# Shaping a Minibinder Against DnaK

The target is the bacterial chaperone protein DnaK.

Target sequence: MVTDAKAHAAEDKKRRELIDTRNQADQLVYQTEKNIKENADKLDPATKNQLEAGVGRLKEAIKGENIDELKSALEALNQIWHQAAAKMYEAANAQQQSAGGAEQQGPAEPQGEKPPEAEDADYEVVDDKK

Starting binder sequence: LSPEMKKIIKDILDNLKLAVKTLDHLISIAKSEIASDDDDDDAAKELIKLIESKKALEAPIDKFEKALQQ

Predicted starting complex, target first:
């Protein structure tokens, strides 16, 4: 216990900053849950699962007062959102491209196009178990 | 971008900004720890990690703000 008045004031400021951090993180949890609900129709099930897991992780970090865990939870949550937004942006670009040639009356060829040379050389059959 | 897509991207952007604000609080705490004990190497390392994390979180914010302008 520090009895110096100056050290006491510094400890009080740090404690207030911890409280502010928890309040801000709680606000982030609330906003994230709200966004998941409001955008549920536009989110992949996998993305929703990842976001829900990220929220749970953030809630646990808030309880633990662990700065490193809070940092990690924030990073994970933002990564999931970043990937979700990038996917939506790519879908919007694809929609614009199809507008340029939408009036084909001929039979549309459903090309499951794999333009990359599939480096899918896993012919390694599982009969190698010995 | 359709109006629905712009709304979703804006909602995501708001979440990203709240995460950055939360990191700012963590940075403030790490700075306070350094000010209390100037031999605290662990607090200095934590501050550097937090600043790097903030930069990483801010990068997508700029990208999404540009996407909303188009």
């Amino acid at each position: 216990m520090v009895t110096d008045a100056k050290a006491h004031a510094a400890e009080d400021k740090k404690r207030r900053e911890l409280i502010d951090t928890r309040n801000q993180a709680d606000q982030l949890v609330y906003q994230t849950e709200k966004n998941i609900k409001e955008n549920a129709d536009k989110l992949d099930p996998a993305t929703k699962n990842q976001l829900e897991a990220g929220v749970g992780r953030l809630k646990e970090a808030i309880k633990g007062e662990n700065i490193d865990e809070l940092k990690s939870a924030l990073e994970a949550l933002n990564q999931i959102w970043h990937q979700a937004a990038a996917k939506m942006y790519e879908a919007a670009n694809a929609q614009q491209q199809s507008a340029g040639g939408a009036e084909q009356q001929g039979p549309a060829e459903p090309q499951g196009e794999k333009p990359p040379e599939a480096e899918d050389a896993d012919y390694e059959v599982v009969d190698d178990k010995k | 971008l359709s109006p629905e897509m712009k709304k979703i991207i804006k909602d995501i952007l708001d979440n990203l900004k709240l995460a950055v604000k939360t990191l700012d609080h963590l940075i403030s705490i790490a700075k306070s720890e350094i000010a209390s004990d100037d031999d605290d190497d662990d607090a200095a390392k934590e501050l550097i990690k937090l600043i790097e994390s903030k930069k990483a979180l801010e990068a997508p914010i700029d990208k999404f703000e540009k996407a909303l302008q188009q």

Nothing here rests on binding measurements; every structure and outcome is a prediction.

## 1. Leu1Val and Glu33Gln

With Leu1Val and Glu33Gln, predicted association with the target deteriorates. Leu1, at the binder's tip, packs against target Tyr89, whereas valine only grazes target Ala92. In helix 1, neutral glutamine gives up Glu33's salt bridge to target Lys14. Either loss could be responsible. The starting design remains the parent sequence, the best so far and the basis for the next round.

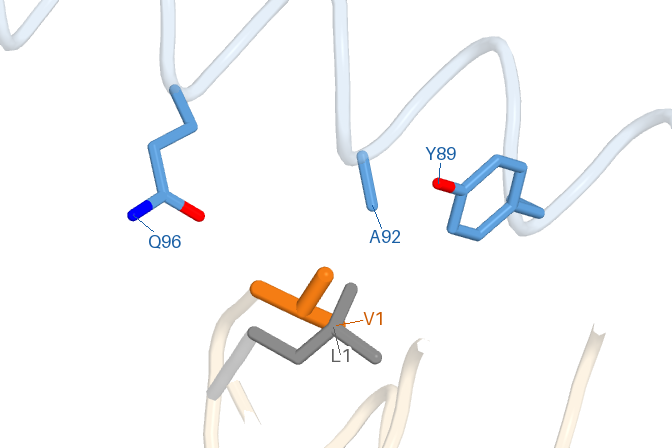
Leu1Val near target Tyr89, Ala92 and Gln96, with the old side chain gray, the new one orange and target residues blue. In every panel, a dashed line is a polar contact in that particular model; some don't hold up in repeat predictions, and the text doesn't count them.

## 2. Glu4Asp and Phe64Thr

Glu4Asp and Phe64Thr are evaluated next, and the binder is predicted to be about as tight as the parent sequence. The shorter aspartate keeps the salt bridge to target Lys42 but no longer packs against it. In helix 2, threonine scarcely reaches target His82 and Ala85, where phenylalanine rested. This packing appears dispensable, but neither mutation is kept.

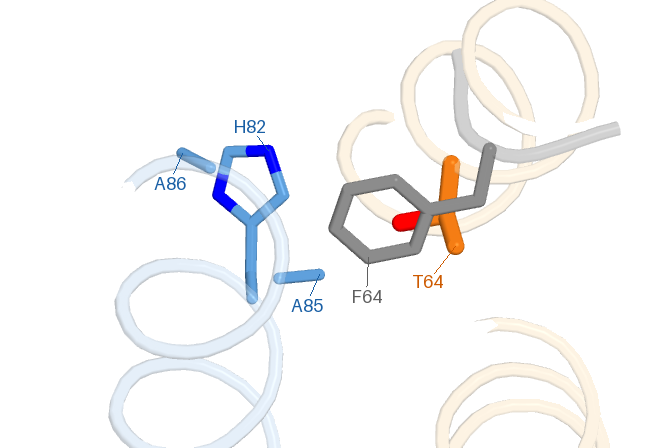
Phe64Thr beside target His82, Ala85 and Ala86.

## 3. Ile29Ser and Phe64His

Consider Ile29Ser and Phe64His. Relative to the parent sequence, computed affinity is essentially unchanged. Serine loses isoleucine's packing against target Glu17, Leu18 and Ile67. Histidine, a polar ring, hydrogen-bonds to target His82 and Tyr89 and packs against the latter. Gain may offset loss, or both positions may be tolerant. The parent sequence stays.

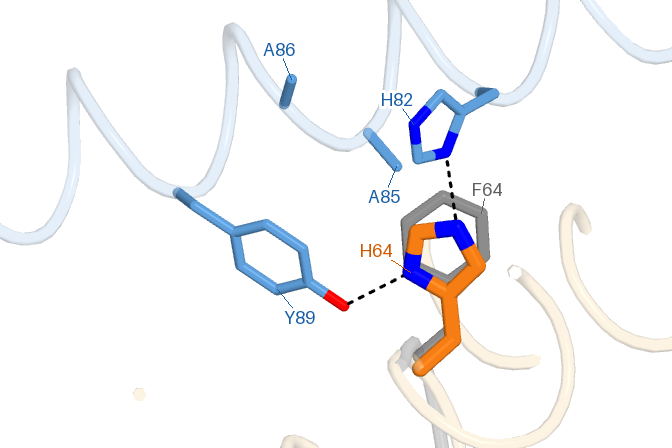
Phe64His with target His82, Ala85, Ala86 and Tyr89.

## 4. Leu1Pro and Ile12Met

Introduced into the binder, Leu1Pro and Ile12Met improve predicted affinity. Proline leaves target Tyr89 and finds no steady partner. In helix 1, Ile12 lies against target Trp81 and Ala85; the longer, flexible methionine reaches Trp81, Ala84 and Met88.

The binder also shifts, bringing its Leu16 onto target Trp81 and Ala85 while its Met5 leaves target Met88. Better filling of this hydrophobic patch is a plausible explanation, though the mutations are not tested separately. Both are carried forward.

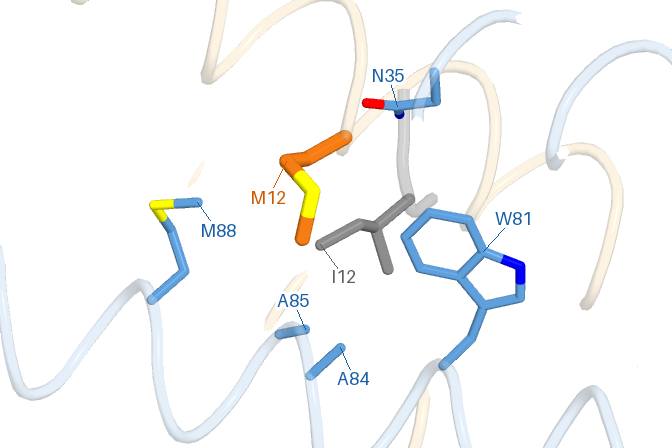
Ile12Met among target Asn35, Trp81, Ala84, Ala85 and Met88.

## 5. Lys7Arg and Leu18Ser

With Lys7Arg and Leu18Ser, predicted association deteriorates sharply. In the parent sequence, Lys7 forms a salt bridge with target Glu38, and Leu18 covers target Gln27, Leu28 and Gln31. The variant cannot be placed reliably on the target, so its contacts are unknown. Arginine preserves charge while serine removes a nonpolar surface, making Leu18Ser the likelier cause. Both are discarded.

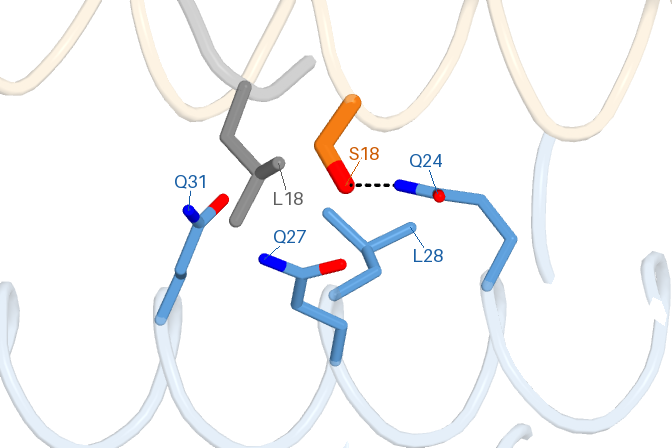
Leu18Ser with target Gln24, Gln27, Leu28 and Gln31.

## 6. Met12Phe and Lys49Arg

Met12Phe and Lys49Arg are under evaluation, and the result is a tighter predicted binder than the parent sequence. Phenylalanine keeps methionine's contacts with target Trp81, Ala84 and Met88 and adds Leu43 and Ala85. Its rigid ring probably fills this hydrophobic pocket more completely. Arginine, in helix 2, preserves lysine's salt bridge to target Glu75, and binder Glu46 gains one to target Lys71. The credit cannot be divided, and both mutations are kept.

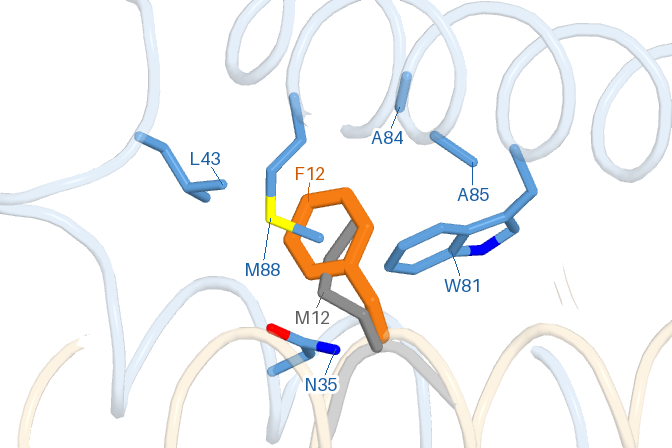
Met12Phe among target Leu43, Trp81, Ala84, Ala85 and Met88.

## 7. Asp11Tyr and Leu18Trp

Consider Asp11Tyr and Leu18Trp, which lower the expected affinity. Tyrosine removes a negative charge near target Glu38 and packs against that residue, but loses aspartate's hydrogen bond to target Asn39. Binder Lys7 also loses its salt bridge. Tryptophan retains target Gln27 and Gln31 but misses Leu28, the hydrophobic partner of binder Leu18. Either ring may be too bulky for its site, and neither is kept.

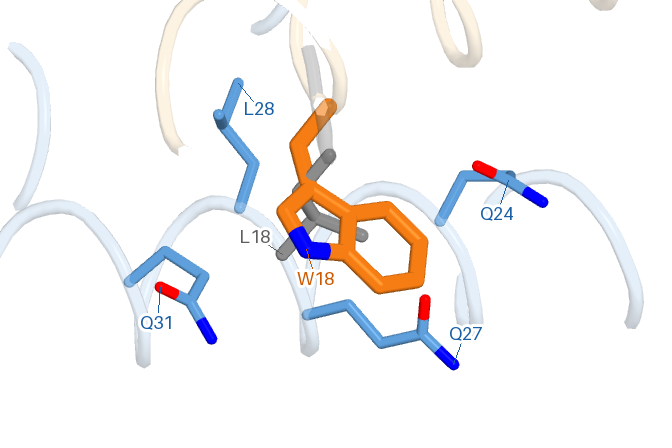
Leu18Trp with target Gln24, Gln27, Leu28 and Gln31.

## 8. Ala19Gly

Introduced alone, Ala19Gly improves computed affinity. Alanine in helix 1 packs against target Asn78, while glycine only brushes Leu28 and Asn78. Meanwhile binder Leu57 gains packing against target Asn78. Glycine usually destabilizes a helix, but removing the methyl group here may let neighboring side chains settle against the target. This variant becomes the parent sequence.

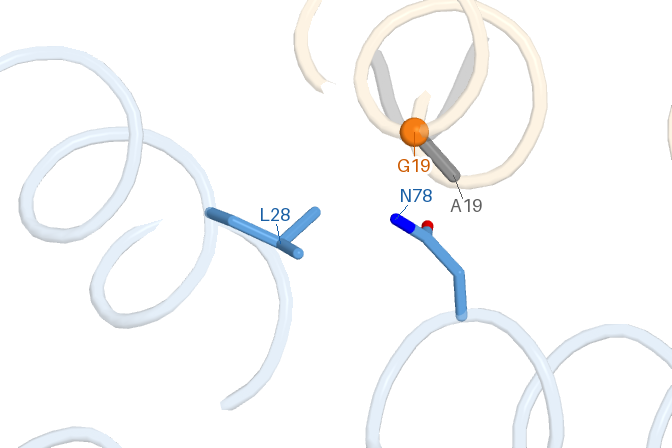
Ala19Gly near target Leu28 and Asn78.

## 9. Leu57Ser

With Leu57Ser, modelled association weakens. Leucine extends from helix 2 onto target Asn78 and His82; serine hardly reaches Asn78. Helix 1 gains some packing elsewhere but loses polar contacts with target Asn35, Glu38 and Asn39. Leu57 probably helps seat the whole binder, since even polar target residues offer surfaces to pack against. Leucine stays.

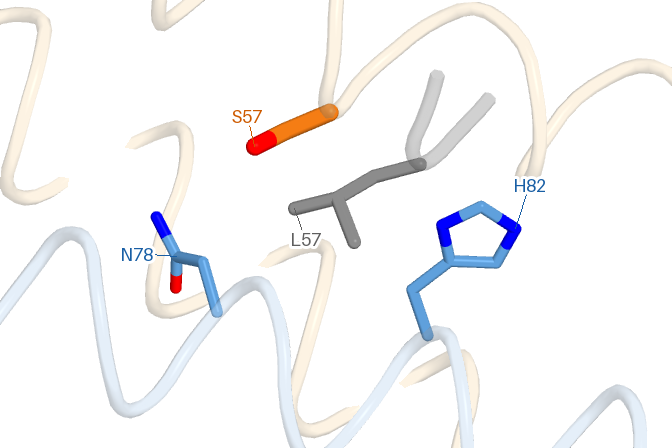
Leu57Ser beside target Asn78 and His82.

## 10. Leu18Val and Ala59Glu

The pair under evaluation is Leu18Val and Ala59Glu, and it gives a tighter predicted binder than the parent sequence. Valine covers target Gln27, Leu28 and Gln31 just as leucine does. Position 59, in helix 2, makes no lasting target contact before or after. The contacts do not explain the gain, although they suggest that a compact hydrophobe suffices at position 18. Both mutations go forward.

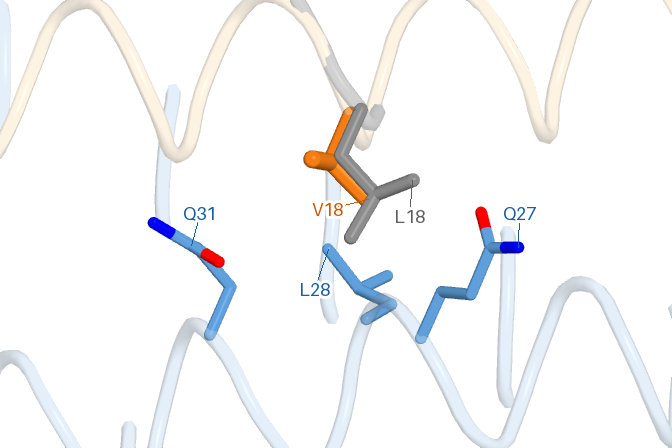
Leu18Val against target Gln27, Leu28 and Gln31.

## 11. Ile8Met and Ser32Asp

Consider Ile8Met and Ser32Asp. Predicted affinity neither rises nor falls appreciably. Methionine extends isoleucine's packing on target Lys42 and Met88 to Asn39 and Leu43. Aspartate replaces serine's hydrogen bond to target Lys13 with a salt bridge, but also sits near negatively charged target Glu17. Attraction and repulsion may cancel. The parent sequence is retained.

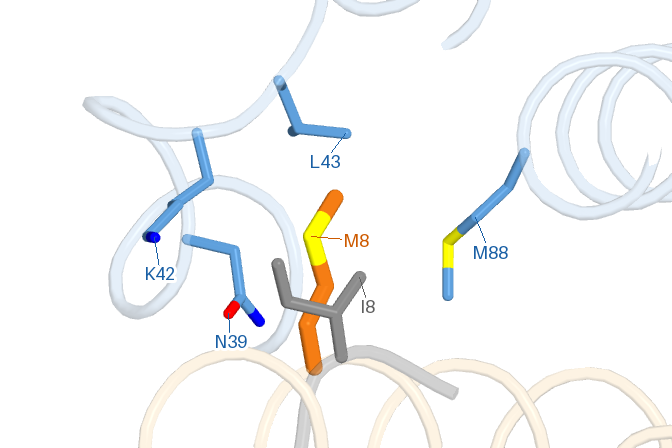
Ile8Met with target Asn39, Lys42, Leu43 and Met88.

## 12. Ile8Met and Ile51Arg

Introduced together, Ile8Met and Ile51Arg roughly conserve expected affinity. Methionine again adds target Leu43 to Lys42 and Met88, while position 51 in helix 2 has no steady target partner as either residue. Isoleucine apparently supplies enough packing at position 8 already. Neither mutation is adopted.

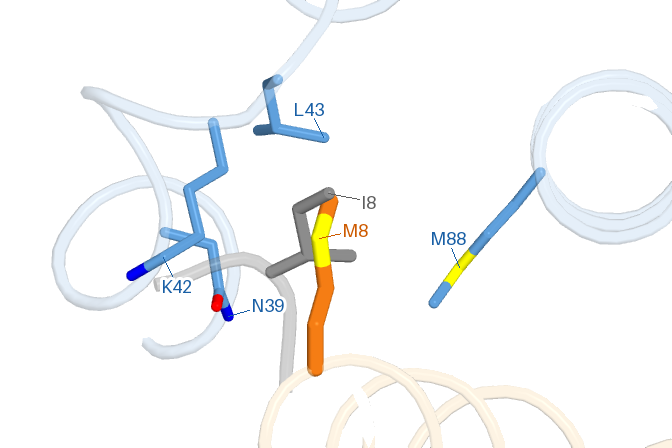
Ile8Met with target Asn39, Lys42, Leu43 and Met88.

## 13. Ile29Leu and Lys31Met

With Ile29Leu and Lys31Met, predicted association holds. Leucine keeps isoleucine's contact with target Glu17 but loses Lys71. Neither lysine nor methionine at position 31 steadily engages the target. Together with round 3, this suggests that position 29 is undemanding. The parent sequence stands.

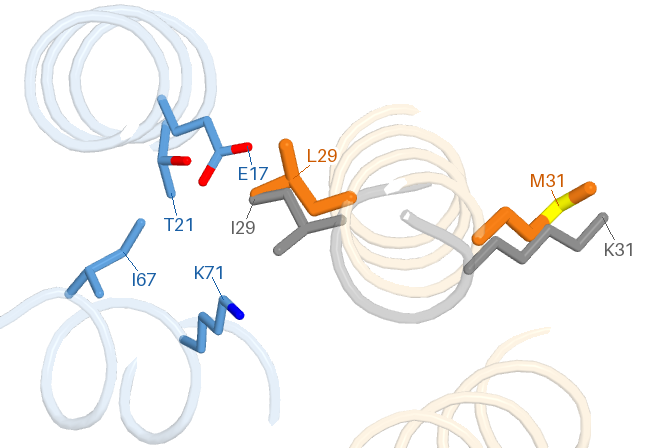
Ile29Leu and Lys31Met, with target Glu17, Thr21, Ile67 and Lys71.

## 14. Phe12Trp

Phe12Trp is evaluated alone, and the binder is predicted to be looser than the parent sequence. Tryptophan touches the same target residues as phenylalanine: Leu43, Trp81, Ala84, Ala85 and Met88. Contacts alone therefore do not explain the loss. The larger indole may overfill the pocket or bury its polar nitrogen unfavorably. Phenylalanine is retained.

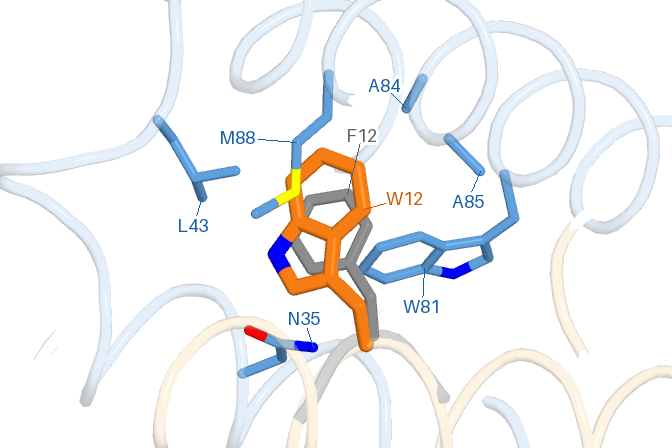
Phe12Trp among target Leu43, Trp81, Ala84, Ala85 and Met88.

## 15. Lys7Arg and Asp11Ser

Consider Lys7Arg and Asp11Ser, which leave computed affinity about level. Arginine trades lysine's salt bridge with target Glu38 for a hydrogen bond to target Asn39. Serine hydrogen-bonds to target Asn35 and Asn39 without aspartate's repulsion from Glu38. Neither is kept, but arginine's tolerance here strengthens the suspicion against Leu18Ser in round 5.

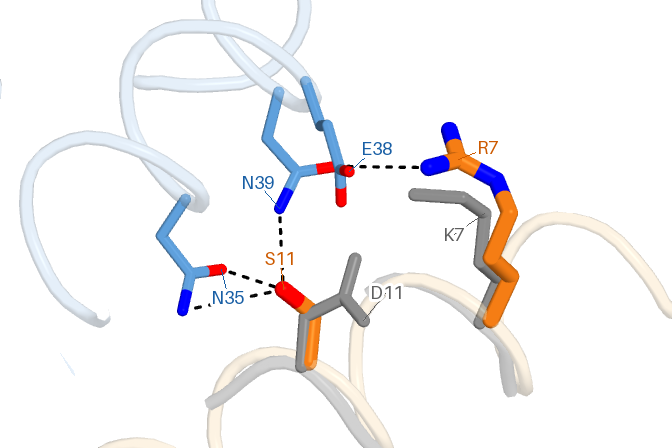
Asp11Ser and Lys7Arg with target Asn35, Glu38 and Asn39.

## 16. Asp11Ser

Introduced by itself, Asp11Ser largely conserves predicted affinity. The backbone hydrogen bond to target Asn35 persists, while the bond to Asn39 and the repulsion from Glu38 disappear. Binder Lys7 loses its salt bridge to target Glu38, and binder Glu33 gains one to target Lys14. These exposed polar interactions seem exchangeable. Aspartate stays.

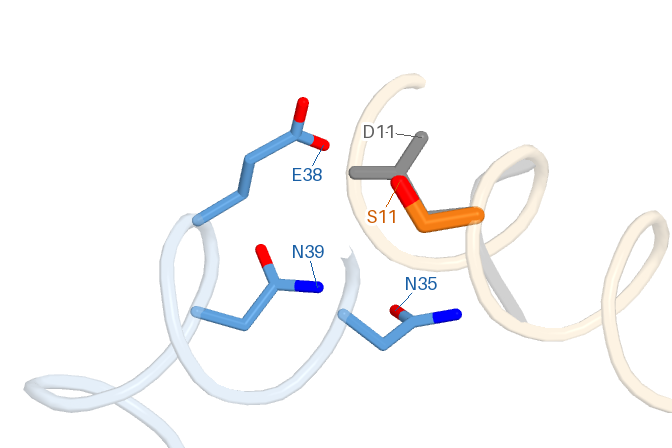
Asp11Ser beside target Asn35, Glu38 and Asn39.

## 17. Pro1Lys and Asp11Asn

With Pro1Lys and Asp11Asn, modelled association deteriorates. Neither residue at position 1 holds a target contact. Asparagine keeps the backbone bond to target Asn35 but hydrogen-bonds to Glu38 instead of Asn39, and binder Lys7 loses its salt bridge. That bridge also disappears in round 16 without a net penalty, so the cause is unclear. Both mutations are dropped.

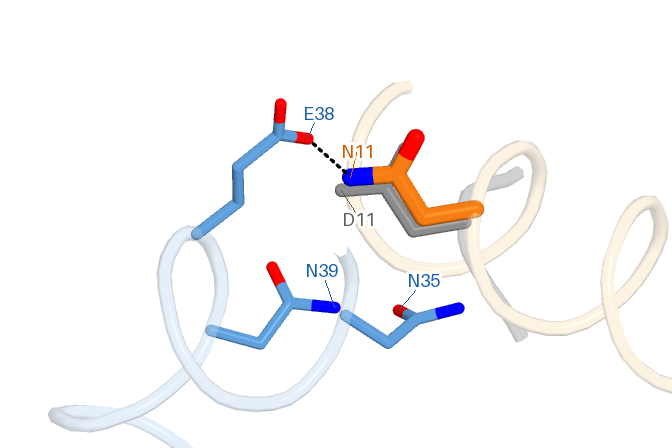
Asp11Asn beside target Asn35, Glu38 and Asn39.

## 18. Asp14Glu

Under evaluation is Asp14Glu, and the binder is expected to be about as tight as the parent sequence. Aspartate in helix 1 only skims target Gln31, whereas the longer glutamate packs against it. Such a contact probably buries too little nonpolar surface to matter. The mutation is not kept.

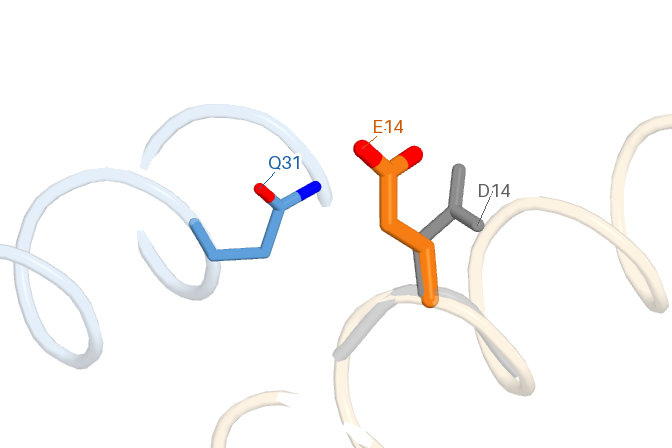
Asp14Glu next to target Gln31.

## 19. Leu26Gln

Consider Leu26Gln. Relative to the parent sequence, predicted affinity is lowered. Leucine packs against target Lys71 and Leu74, while glutamine keeps only Lys71. Nearby in helix 1, binder Thr22, Leu23 and His25 also lose contacts. A polar amide seems a poor cover for target Leu74 and may loosen this whole stretch. Leucine is retained.

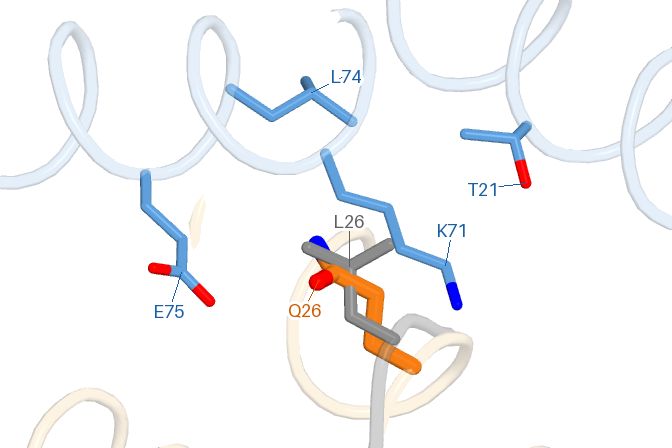
Leu26Gln with target Thr21, Lys71, Leu74 and Glu75.

## What the target asks of a binder

The best design comes from round 10 and is predicted to bind far better than the start, with a confidently modelled interface. It carries Leu1Pro, Ile12Phe, Leu18Val, Ala19Gly, Lys49Arg and Ala59Glu.

Final binder sequence: PSPEMKKIIKDFLDNLKVGVKTLDHLISIAKSEIASDDDDDDAAKELIRLIESKKALEEPIDKFEKALQQ

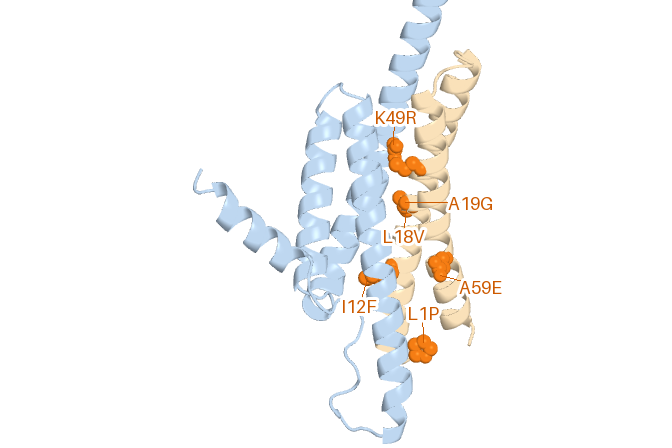
The final complex, with the target pale blue, the binder pale orange and side chains that differ from the start as orange spheres.

The predictions favor well-sized hydrophobic side chains. Binder position 12 does best with phenylalanine in the pocket formed by target Leu43, Trp81, Ala84, Ala85 and Met88, flanked by binder Ile8 and Leu16. Position 18 suits a compact hydrophobe over target Leu28. Leucine is favored at 26, against target Leu74, and at 57, against target Asn78 and His82, while glycine is preferred to alanine at 19.

Around these, binder Asn15, Thr22 and His25 supply modelled hydrogen bonds, and binder Glu46 and Arg49 complement target Lys71 and Glu75, though none is tested individually. Binder positions 8, 14, 29 and 64 tolerate the substitutions tried, and extra contacts there bring no evident gain.

The predictions argue against tryptophan at binder position 12, glutamine at 26 and serine at 57. Less certainly, because these come only in pairs, they disfavor serine or tryptophan at 18 and tyrosine or asparagine at 11.